Designing an antibody against a DUF2442 protein

The target is a DUF2442 domain-containing protein from Hyphomicrobiales.

Target sequence: MTEGLRIASADVVRHGVLQVRWADGTSGLVDLKGIIARGGVFAFLSRETAFAKVSVSADGRGVQWTDPDGDIISIASDALAARLNVVTDLAA

Starting antibody Fv, numbered sequentially along each chain: VH: EVQLVQSGAEVKKPGDSLKISCKGSGYTFTNYKIGWVRQKPGKGLEWMGIISPKTGTTRYSPSSLGQVSISVDKSISTAYLQWSSLKASDTAMYYCARLARGTFGGIMSYYFDYWGQGTLVTVSS VL: QSVLTQPPSVSAAPGQKVTISCSGSNSNFGYAIVSWYQQLPETAPKLLIYENNKRPSGIPDRFSGSKSGTSATLGITGLQTGDEADYYCGTEDNIDIPYVFGTGTKVTVL

The predicted pose of the binder on its target:
């Protein structure tokens, strides 16, 4: 079995920061500013309008963007989970 | 089966123009960016720039910006590196290489997975 | 622009192990994902290691890579005369320079 929980949703909180919810109910903020600052494949995300167009991949295993060249640029679910500031749904 | 085949060696004089080529085969040419890398005599590898064959968009190193032009003809799966006026300091081996996307720990990055054989450009007075 | 520093040369007898370091000088290297390229004499570079520690098909397992926060390392065990070459690390750089190669290391088999 491959790793990683399915991502249910990913929403932009602000430039470089996503709120990510996983299928098991785990959720929280994921700060991507360091990855964007690394540049390279992620350099285009230094523009806020490009970052805003994030989507969850069809299989839920990551988030993705389409870069200016039409290439899919992604970050896997387990990489997002490792960078999570945990906010659990304790109100359940 | 992925191949990048470059044009042959060139012997030129300062002031000459030159366009060298890199033809890709064995893959969908527009799916991968092409980079140009130079190696001056006795020196290491130096990235010069990249081009997206899909859009024609380029990015140049600071030392290459304004000094060379990178272009593509996607109808024949060929990338080009071009000088309008060569200098003796342009003497080098020039490689094209295909830019692949990989992942580590779920984070994407670029690397060069296939390289052309090189084009030796000699510029002497 | 970023500099990836490698030792200029390393050498060892056949059958021995050598390691080659690749050091980045800034905080971005902690996020770096490193590849290694082999350039045999009079030939084009070829991909040796990608994604820090993976080997392409056809590269024997005596070549290995690793990455820590400030450096990457290429290891060659069972050194053979056919391994005499220049070795370069490479990684993505900042927004203005998308890729950078290390300074290069010549491996000599004694």
């Amino acid at each position: 079995m491959t790793e990683g929980l399915r991502i249910a949703s990913a929403d932009v909180v602000r430039h470089g920061v996503l709120q990510v919810r996983w299928a098991d109910g785990t959720s929280g903020l994921v700060d991507l500013k360091g990855i964007i600052a690394r540049g390279g494949v992620f350099a285009f995300l230094s523009r806020e309008t490009a970052f805003a167009k994030v989507s969850v991949s069809a299989d839920g295993r990551g988030v993705q963007w389409t870069d200016p060249d039409g290439d899919i640029i992604s970050i896997a679910s387990d990489a997002l989970a490792a960078r999570l500031n945990v906010v659990t749904d304790l109100a359940a | 089966e992925v191949q990048l085949v470059q044009s042959g060696a060139e012997v030129k004089k300062p002031g000459d123009s030159l366009k060298i080529s890199c033809k890709g085969s064995g893959y969908t040419f527009t799916n991968y960016k092409i980079g140009w890398v130079r190696q001056k005599p006795g020196k290491g590898l130096e990235w010069m720039g990249i081009i997206s064959p899909k859009t024609g968009t380029t990015r140049y190193s600071p030392s290459s910006l304004g000094q060379v032009s990178i272009s593509v003809d996607k109808s024949i799966s060929t990338a080009y590196l071009q000088w309008s006026s060569l200098k003796a300091s342009d003497t080098a081996m020039y490689y094209c290489a295909r830019l692949a996307r990989g992942t580590f720990g779920g984070i994407m990055s670029y690397y060069f997975d296939y390289w052309g054989q090189g084009t030796l450009v000699t510029v002497s007075s | 622009q970023s500099v990836l520093t490698q030792p200029p040369s390393v050498s060892a007898a056949p059958g021995q192990k050598v390691t080659i370091s690749c050091s980045g000088s800034n905080s971005n290297f902690g996020y770096a994902i490193v590849s290694w390229y082999q350039q045999l004499p009079e030939t084009a570079p070829k991909l040796l290691i990608y994604e820090n520690n993976k080997r392409p098909s056809g590269i024997p397992d005596r070549f290995s890579g690793s990455k820590s926060g400030t450096s990457a390392t290429l290891g060659i065990t069972g050194l053979q005369t056919g391994d005499e070459a220049d070795y370069y690390c490479g990684t993505e750089d900042n927004i203005d320079i998308p890729y950078v190669f290390g300074t290069g290391t010549k491996v000599t088999v004694l």

All structures and binding effects here are computed rather than measured, so they may be mistaken.

The first design changes heavy lysine 54 to arginine, and predicted binding stays about the same. Arginine keeps the salt bridge to target Asp71 and adds a hydrogen bond to the backbone of target Asp69, to no evident benefit. The starting antibody remains the parent, the best design so far, on which the next is built.

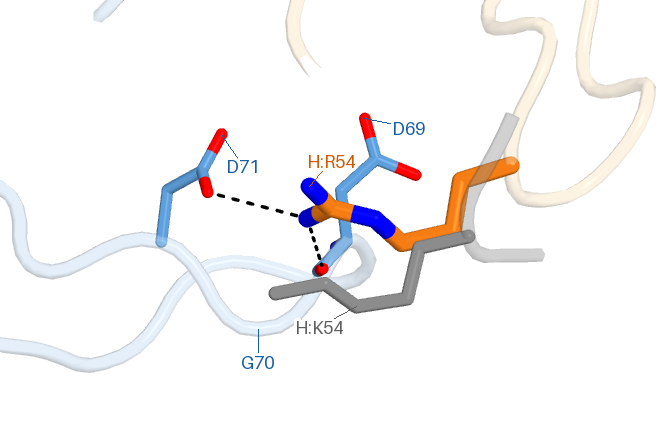
Heavy lysine 54 (old side chain, gray) to arginine (new, orange), with target Asp69, Gly70 and Asp71 (blue). Only one of the repeated predictions is pictured each time, with dashes for its possible hydrogen bonds; some don't hold up in repeat predictions, and the text doesn't count them.

Changing heavy serine 109 to tyrosine and light tyrosine 31 to aspartate is expected to help. Heavy residue 109 only grazes target Arg38 and Val41 either way. Light Tyr31 rests against target Gly34, Ile35 and Arg38 and hydrogen-bonds to that arginine through its backbone, whereas aspartate just brushes target Arg38 and Arg83. A negative charge may suit those arginines, but neither substitution can be credited alone. Both are carried forward.

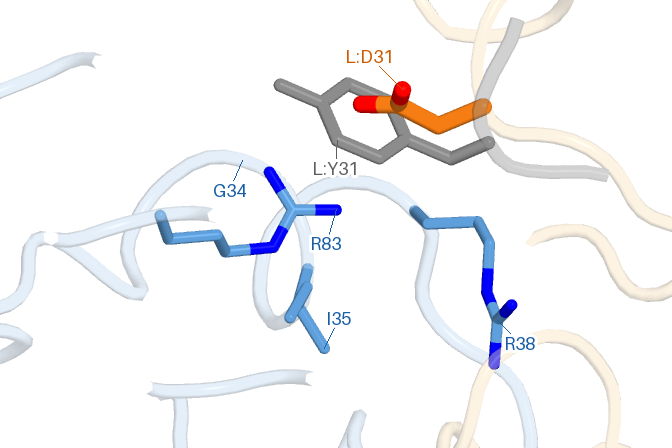
Light tyrosine 31 to aspartate, with target Gly34, Ile35, Arg38 and Arg83.

Heavy tyrosine 110 to phenylalanine gives a much poorer predicted binder. Tyrosine lies against Gly40 and Val41 in a target loop, while phenylalanine keeps only Val41 here. The two differ by just a hydroxyl, which suggests that the ring's polar tip matters. Tyrosine stays.

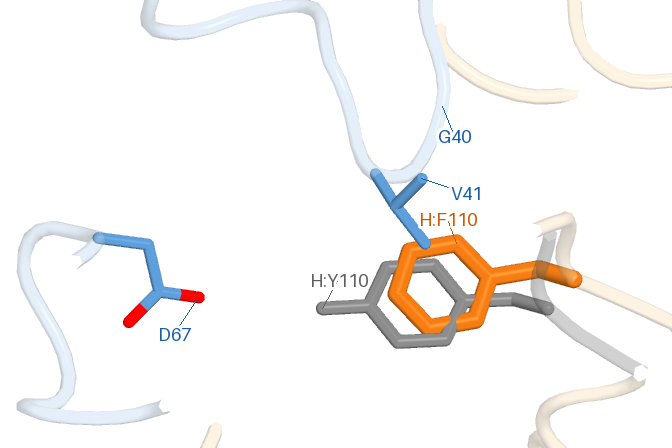
Heavy tyrosine 110 to phenylalanine, with target Gly40, Val41 and Asp67.

Heavy arginine 101 to isoleucine is expected to help greatly. Arginine sits against target Asp71 and forms a salt bridge with it, while isoleucine merely skims target Ile73. The contacts don't explain the gain, though a compact, nonpolar side chain may be easier to accommodate in this third heavy-chain binding loop. This design becomes the parent.

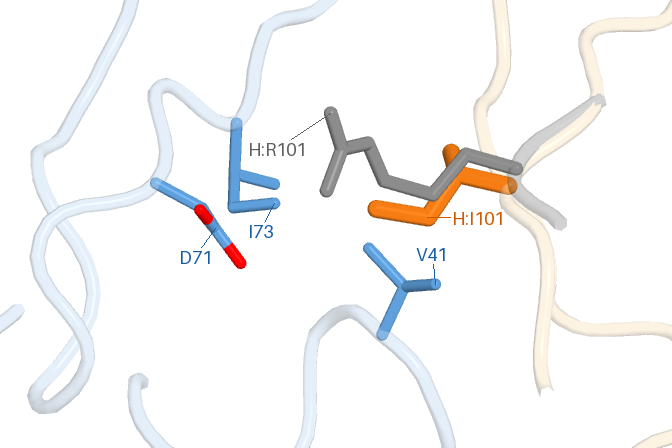
Heavy arginine 101 to isoleucine, with target Val41, Asp71 and Ile73.

Together, heavy lysine 33 to aspartate and heavy tyrosine 110 to alanine are predicted to be very harmful. In the parent, the lysine forms salt bridges with target Asp67 and Asp69, and the tyrosine covers target Gly40 and Val41. The variant cannot be placed reliably on the target, so charge repulsion and the missing ring are only plausible causes. The pair is dropped.

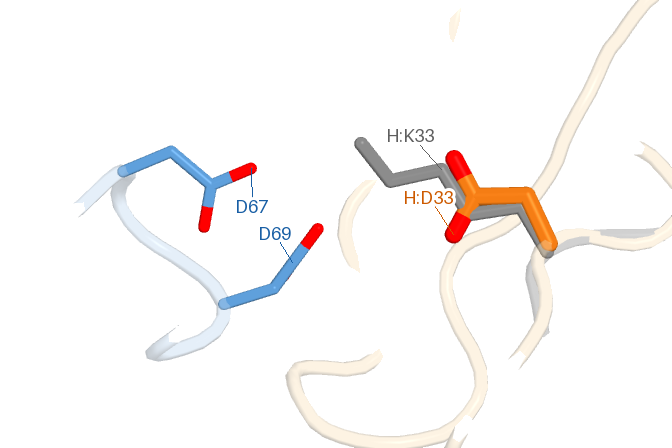
Heavy lysine 33 to aspartate, overlaid on the parent's pose, with target Asp67 and Asp69.

Heavy methionine 108 to serine is expected to hurt. Methionine nestles against target Phe42, Ile73 and Ser74, and its backbone hydrogen-bonds to target Arg38. Serine still meets Phe42 and Ile73 but bonds to the Ser74 backbone instead. Elsewhere, heavy Ile101 gains contact with target Asp71, heavy Lys54 loses its salt bridge, and heavy Ile107 leaves target Ile75. Methionine, which stays, may help seat the surrounding loops.

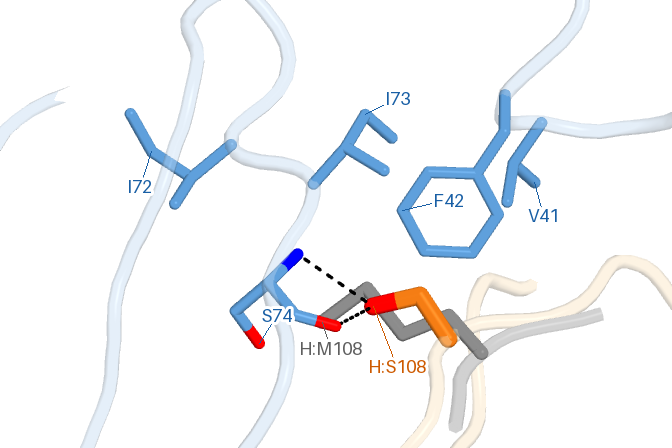
Heavy methionine 108 to serine, with target Phe42, Ile73 and Ser74.

The design combining heavy arginine 59 to glycine with heavy tyrosine 110 to lysine is a far poorer predicted binder. Glycine gives up a faint contact with target Ala43, while lysine still reaches target Gly40 and Val41. The salt bridge from heavy Lys33 to target Asp67 disappears, as does the hydrogen bond from heavy Met108 to target Arg38. Either substitution could be responsible, and neither is kept.

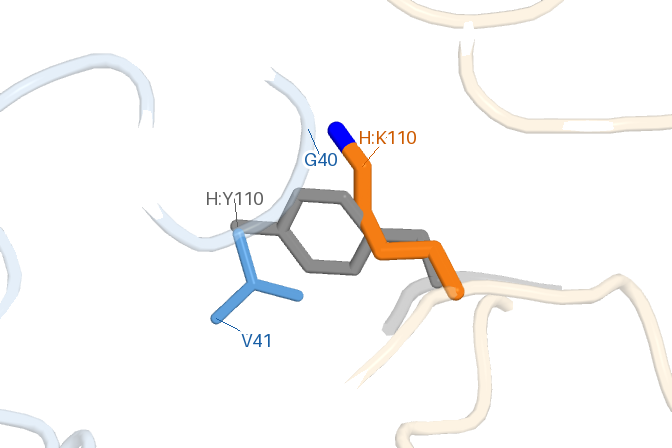
Heavy tyrosine 110 to lysine, with target Gly40 and Val41.

Heavy glycine 106 to asparagine is predicted to be very harmful. Glycine makes a backbone-to-backbone hydrogen bond with Ala76, in a target strand. Asparagine leans on that residue but loses the bond, perhaps because a side chain keeps the backbones apart. The parent is unchanged.

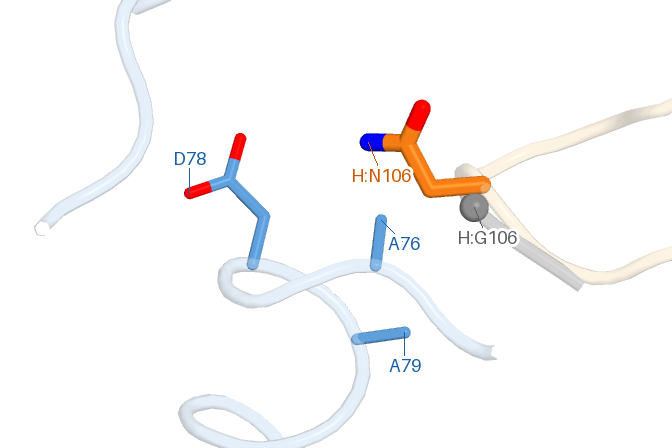
Heavy glycine 106 to asparagine, with target Ala76, Asp78 and Ala79.

Heavy glycine 106 to glutamine is also expected to hurt badly. The longer side chain reaches target Ala76, Asp78 and Ala79, yet the backbone bond is again missing. Extra surface contact apparently cannot replace the close approach that glycine allows, and glycine stays.

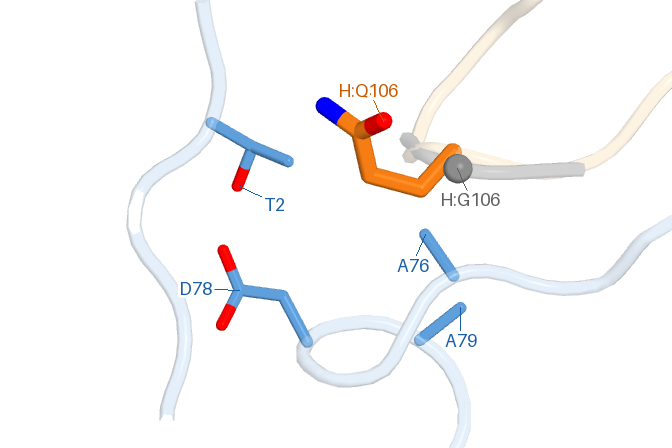
Heavy glycine 106 to glutamine, with target Ala76, Asp78 and Ala79.

Changing heavy isoleucine 107 to tryptophan yields a poorer predicted binder. Isoleucine fits a largely hydrophobic patch of target Phe42, Ile75, Ala79 and Arg83. Tryptophan adds target Leu32 and Ile35, and light Asp31 gains a salt bridge to target Arg83, but heavy Met108 loses its backbone bond to target Arg38. The bulky ring may displace the neighboring backbone, and it is not kept.

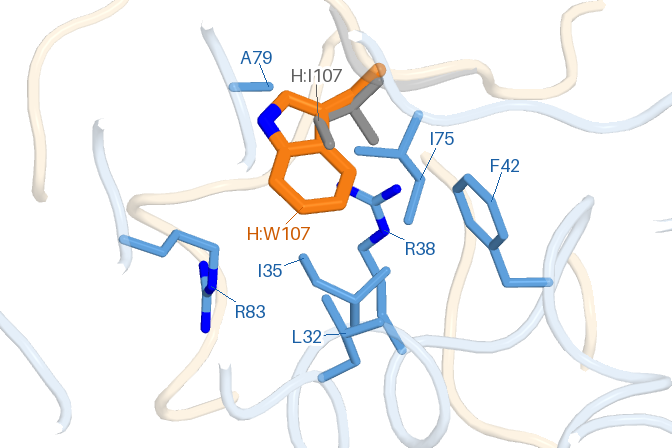
Heavy isoleucine 107 to tryptophan, with target Leu32, Ile35, Phe42, Ile75, Ala79 and Arg83.

Pairing heavy glycine 105 to phenylalanine with heavy isoleucine 107 to tryptophan is predicted to be harmful. Phenylalanine, like glycine, hardly reaches target Ala79, and the gains and losses seen with tryptophan alone recur. The added ring seems to offer no rescue, and the parent stands.

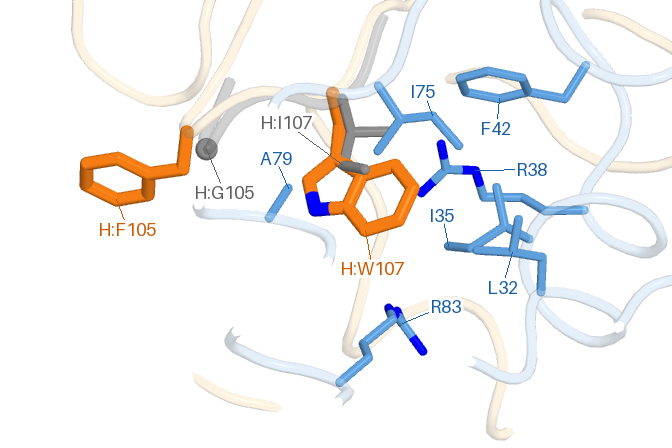
Heavy glycine 105 to phenylalanine and isoleucine 107 to tryptophan, with target Phe42, Ile75 and Ala79.

Heavy threonine 55 to asparagine, with heavy tyrosine 110 to phenylalanine, is expected to hurt substantially. Threonine touches and hydrogen-bonds to target Asp69, while asparagine bonds to the backbone of target Pro68 instead. Phenylalanine meets both target Gly40 and Val41 this time. Since it is costly alone, asparagine's share is unclear. Both are discarded.

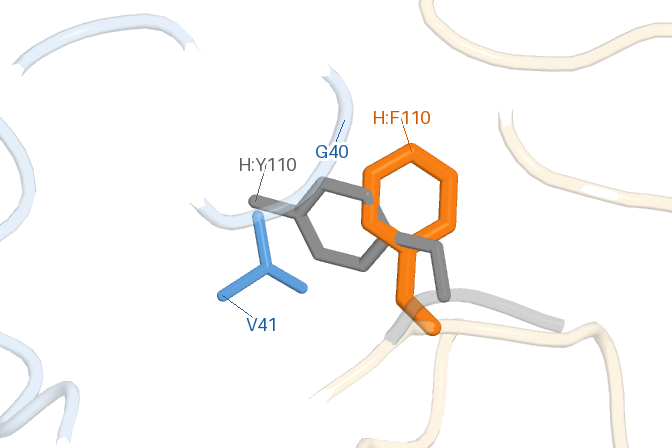
Heavy tyrosine 110 to phenylalanine, with target Gly40 and Val41.

Light proline 98 to methionine makes a better predicted binder. Both residues only graze target Gly40, so direct contacts don't account for it. Removing proline's backbone constraint might let the third light-chain binding loop settle more comfortably. This is the new parent.

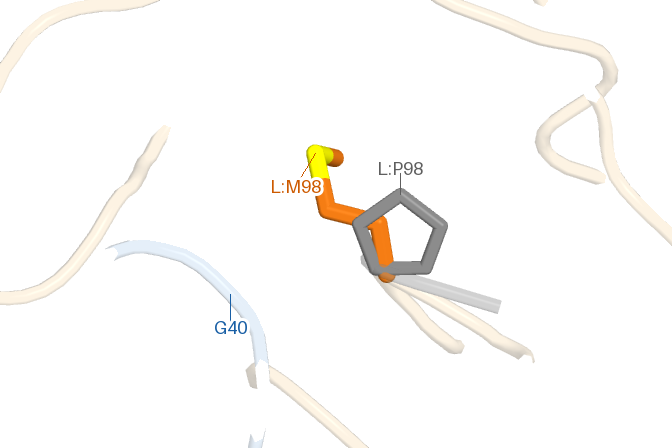
Light proline 98 to methionine, with target Gly40.

Heavy threonine 57 to serine plus heavy tyrosine 110 to phenylalanine is predicted to be harmful. Heavy residue 57 stays at the fringe of target Asp69 and the ring still covers target Gly40 and Val41, but heavy Lys33 loses its salt bridge to target Asp67. The missing tyrosine hydroxyl is a reasonable suspect, though not isolated here. Neither substitution is kept.

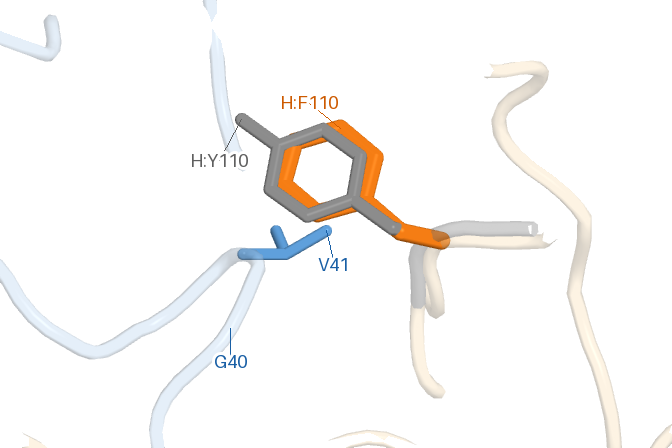
Heavy tyrosine 110 to phenylalanine, beside target Gly40 and Val41.

With heavy tyrosine 110 to phenylalanine and light aspartate 93 to serine, the antibody is a poorer predicted binder. The ring's contacts persist, while light residue 93 shifts from brushing target Ala37 and Arg38 to brushing Arg38, Gly39 and Gly40. These small differences leave the loss unexplained, and the parent remains.

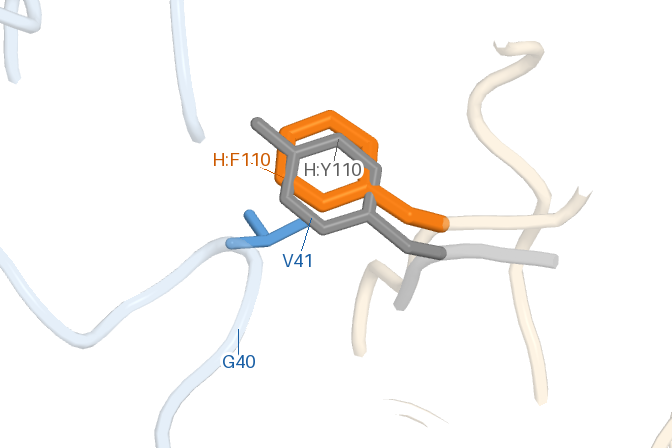
Heavy tyrosine 110 to phenylalanine, near target Gly40 and Val41.

Combining heavy tyrosine 110 to proline with light aspartate 93 to methionine is expected to hurt severely. Proline keeps target Val41 but loses Gly40, and methionine retains only a glancing contact with target Arg38. Proline both removes the aromatic ring and restricts the backbone, which may contribute. The pair is set aside.

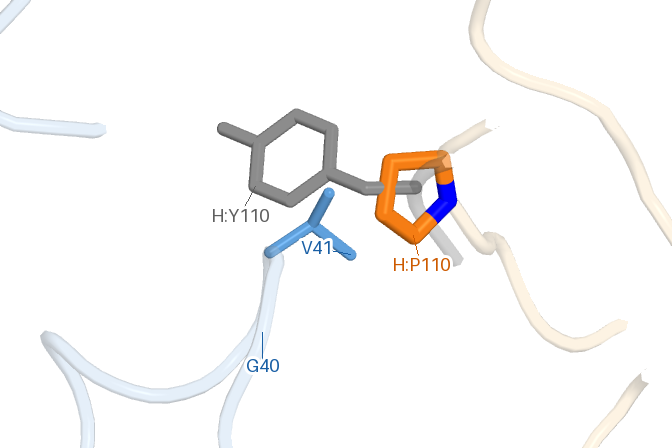
Heavy tyrosine 110 to proline, with target Gly40 and Val41.

Heavy lysine 54 to tyrosine is predicted to be very harmful. The salt bridge to target Asp71 gives way to a faint contact with target Asp69. Since arginine is tolerated here, positive charge seems to be what counts. Lysine stays.

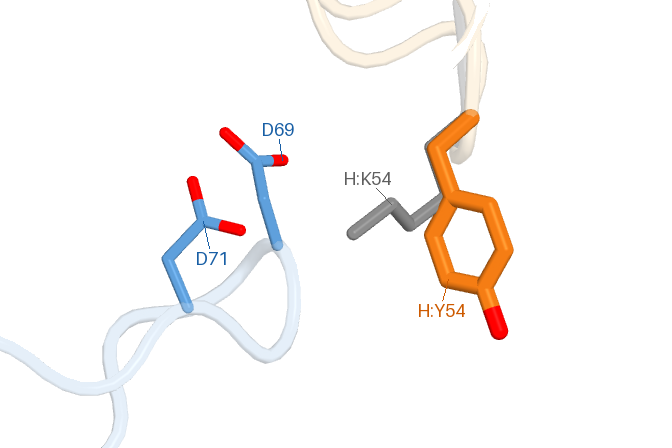
Heavy lysine 54 to tyrosine, with target Asp69 and Asp71.

The best design overall, a far better predicted binder than the start, carries heavy arginine 101 to isoleucine, heavy serine 109 to tyrosine, light tyrosine 31 to aspartate and light proline 98 to methionine. Its interface is modelled with confidence.

Final sequence: VH: EVQLVQSGAEVKKPGDSLKISCKGSGYTFTNYKIGWVRQKPGKGLEWMGIISPKTGTTRYSPSSLGQVSISVDKSISTAYLQWSSLKASDTAMYYCARLAIGTFGGIMYYYFDYWGQGTLVTVSS VL: QSVLTQPPSVSAAPGQKVTISCSGSNSNFGDAIVSWYQQLPETAPKLLIYENNKRPSGIPDRFSGSKSGTSATLGITGLQTGDEADYYCGTEDNIDIMYVFGTGTKVTVL

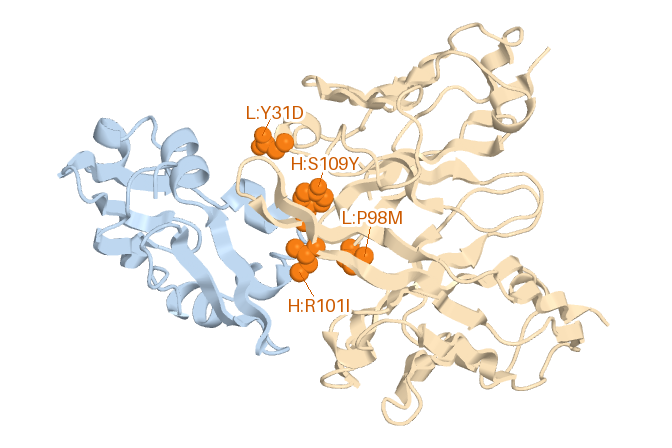
The final complex, with the target pale blue, the antibody pale orange and the substituted side chains as orange spheres.

Against this target, the predictions favor positive charges and hydrogen bond donors facing its acidic Asp67, Asp69 and Asp71, supplied by heavy Lys33, heavy Thr55, and lysine or arginine at heavy 54. In the third heavy loop, they favor Gly106 for backbone pairing, the hydrophobic Ile107 and Met108 around target Phe42, and Tyr110, hydroxyl included, over target Gly40 and Val41. Light Glu92 forms a salt bridge with target Arg38, light Asn94 pairs with that residue's backbone, and light Ile95 rests on the nearby target helices, though none of these three is varied.

The predicted gains come at positions that end up only lightly touching the target: isoleucine at heavy 101, methionine at light 98, and heavy Tyr109 together with light Asp31. The predictions argue against adding a side chain at heavy 106, putting a bulky ring at heavy 107, shrinking heavy Met108, replacing heavy Tyr110 or removing the charge at heavy 54, even when the substitution brings new contacts.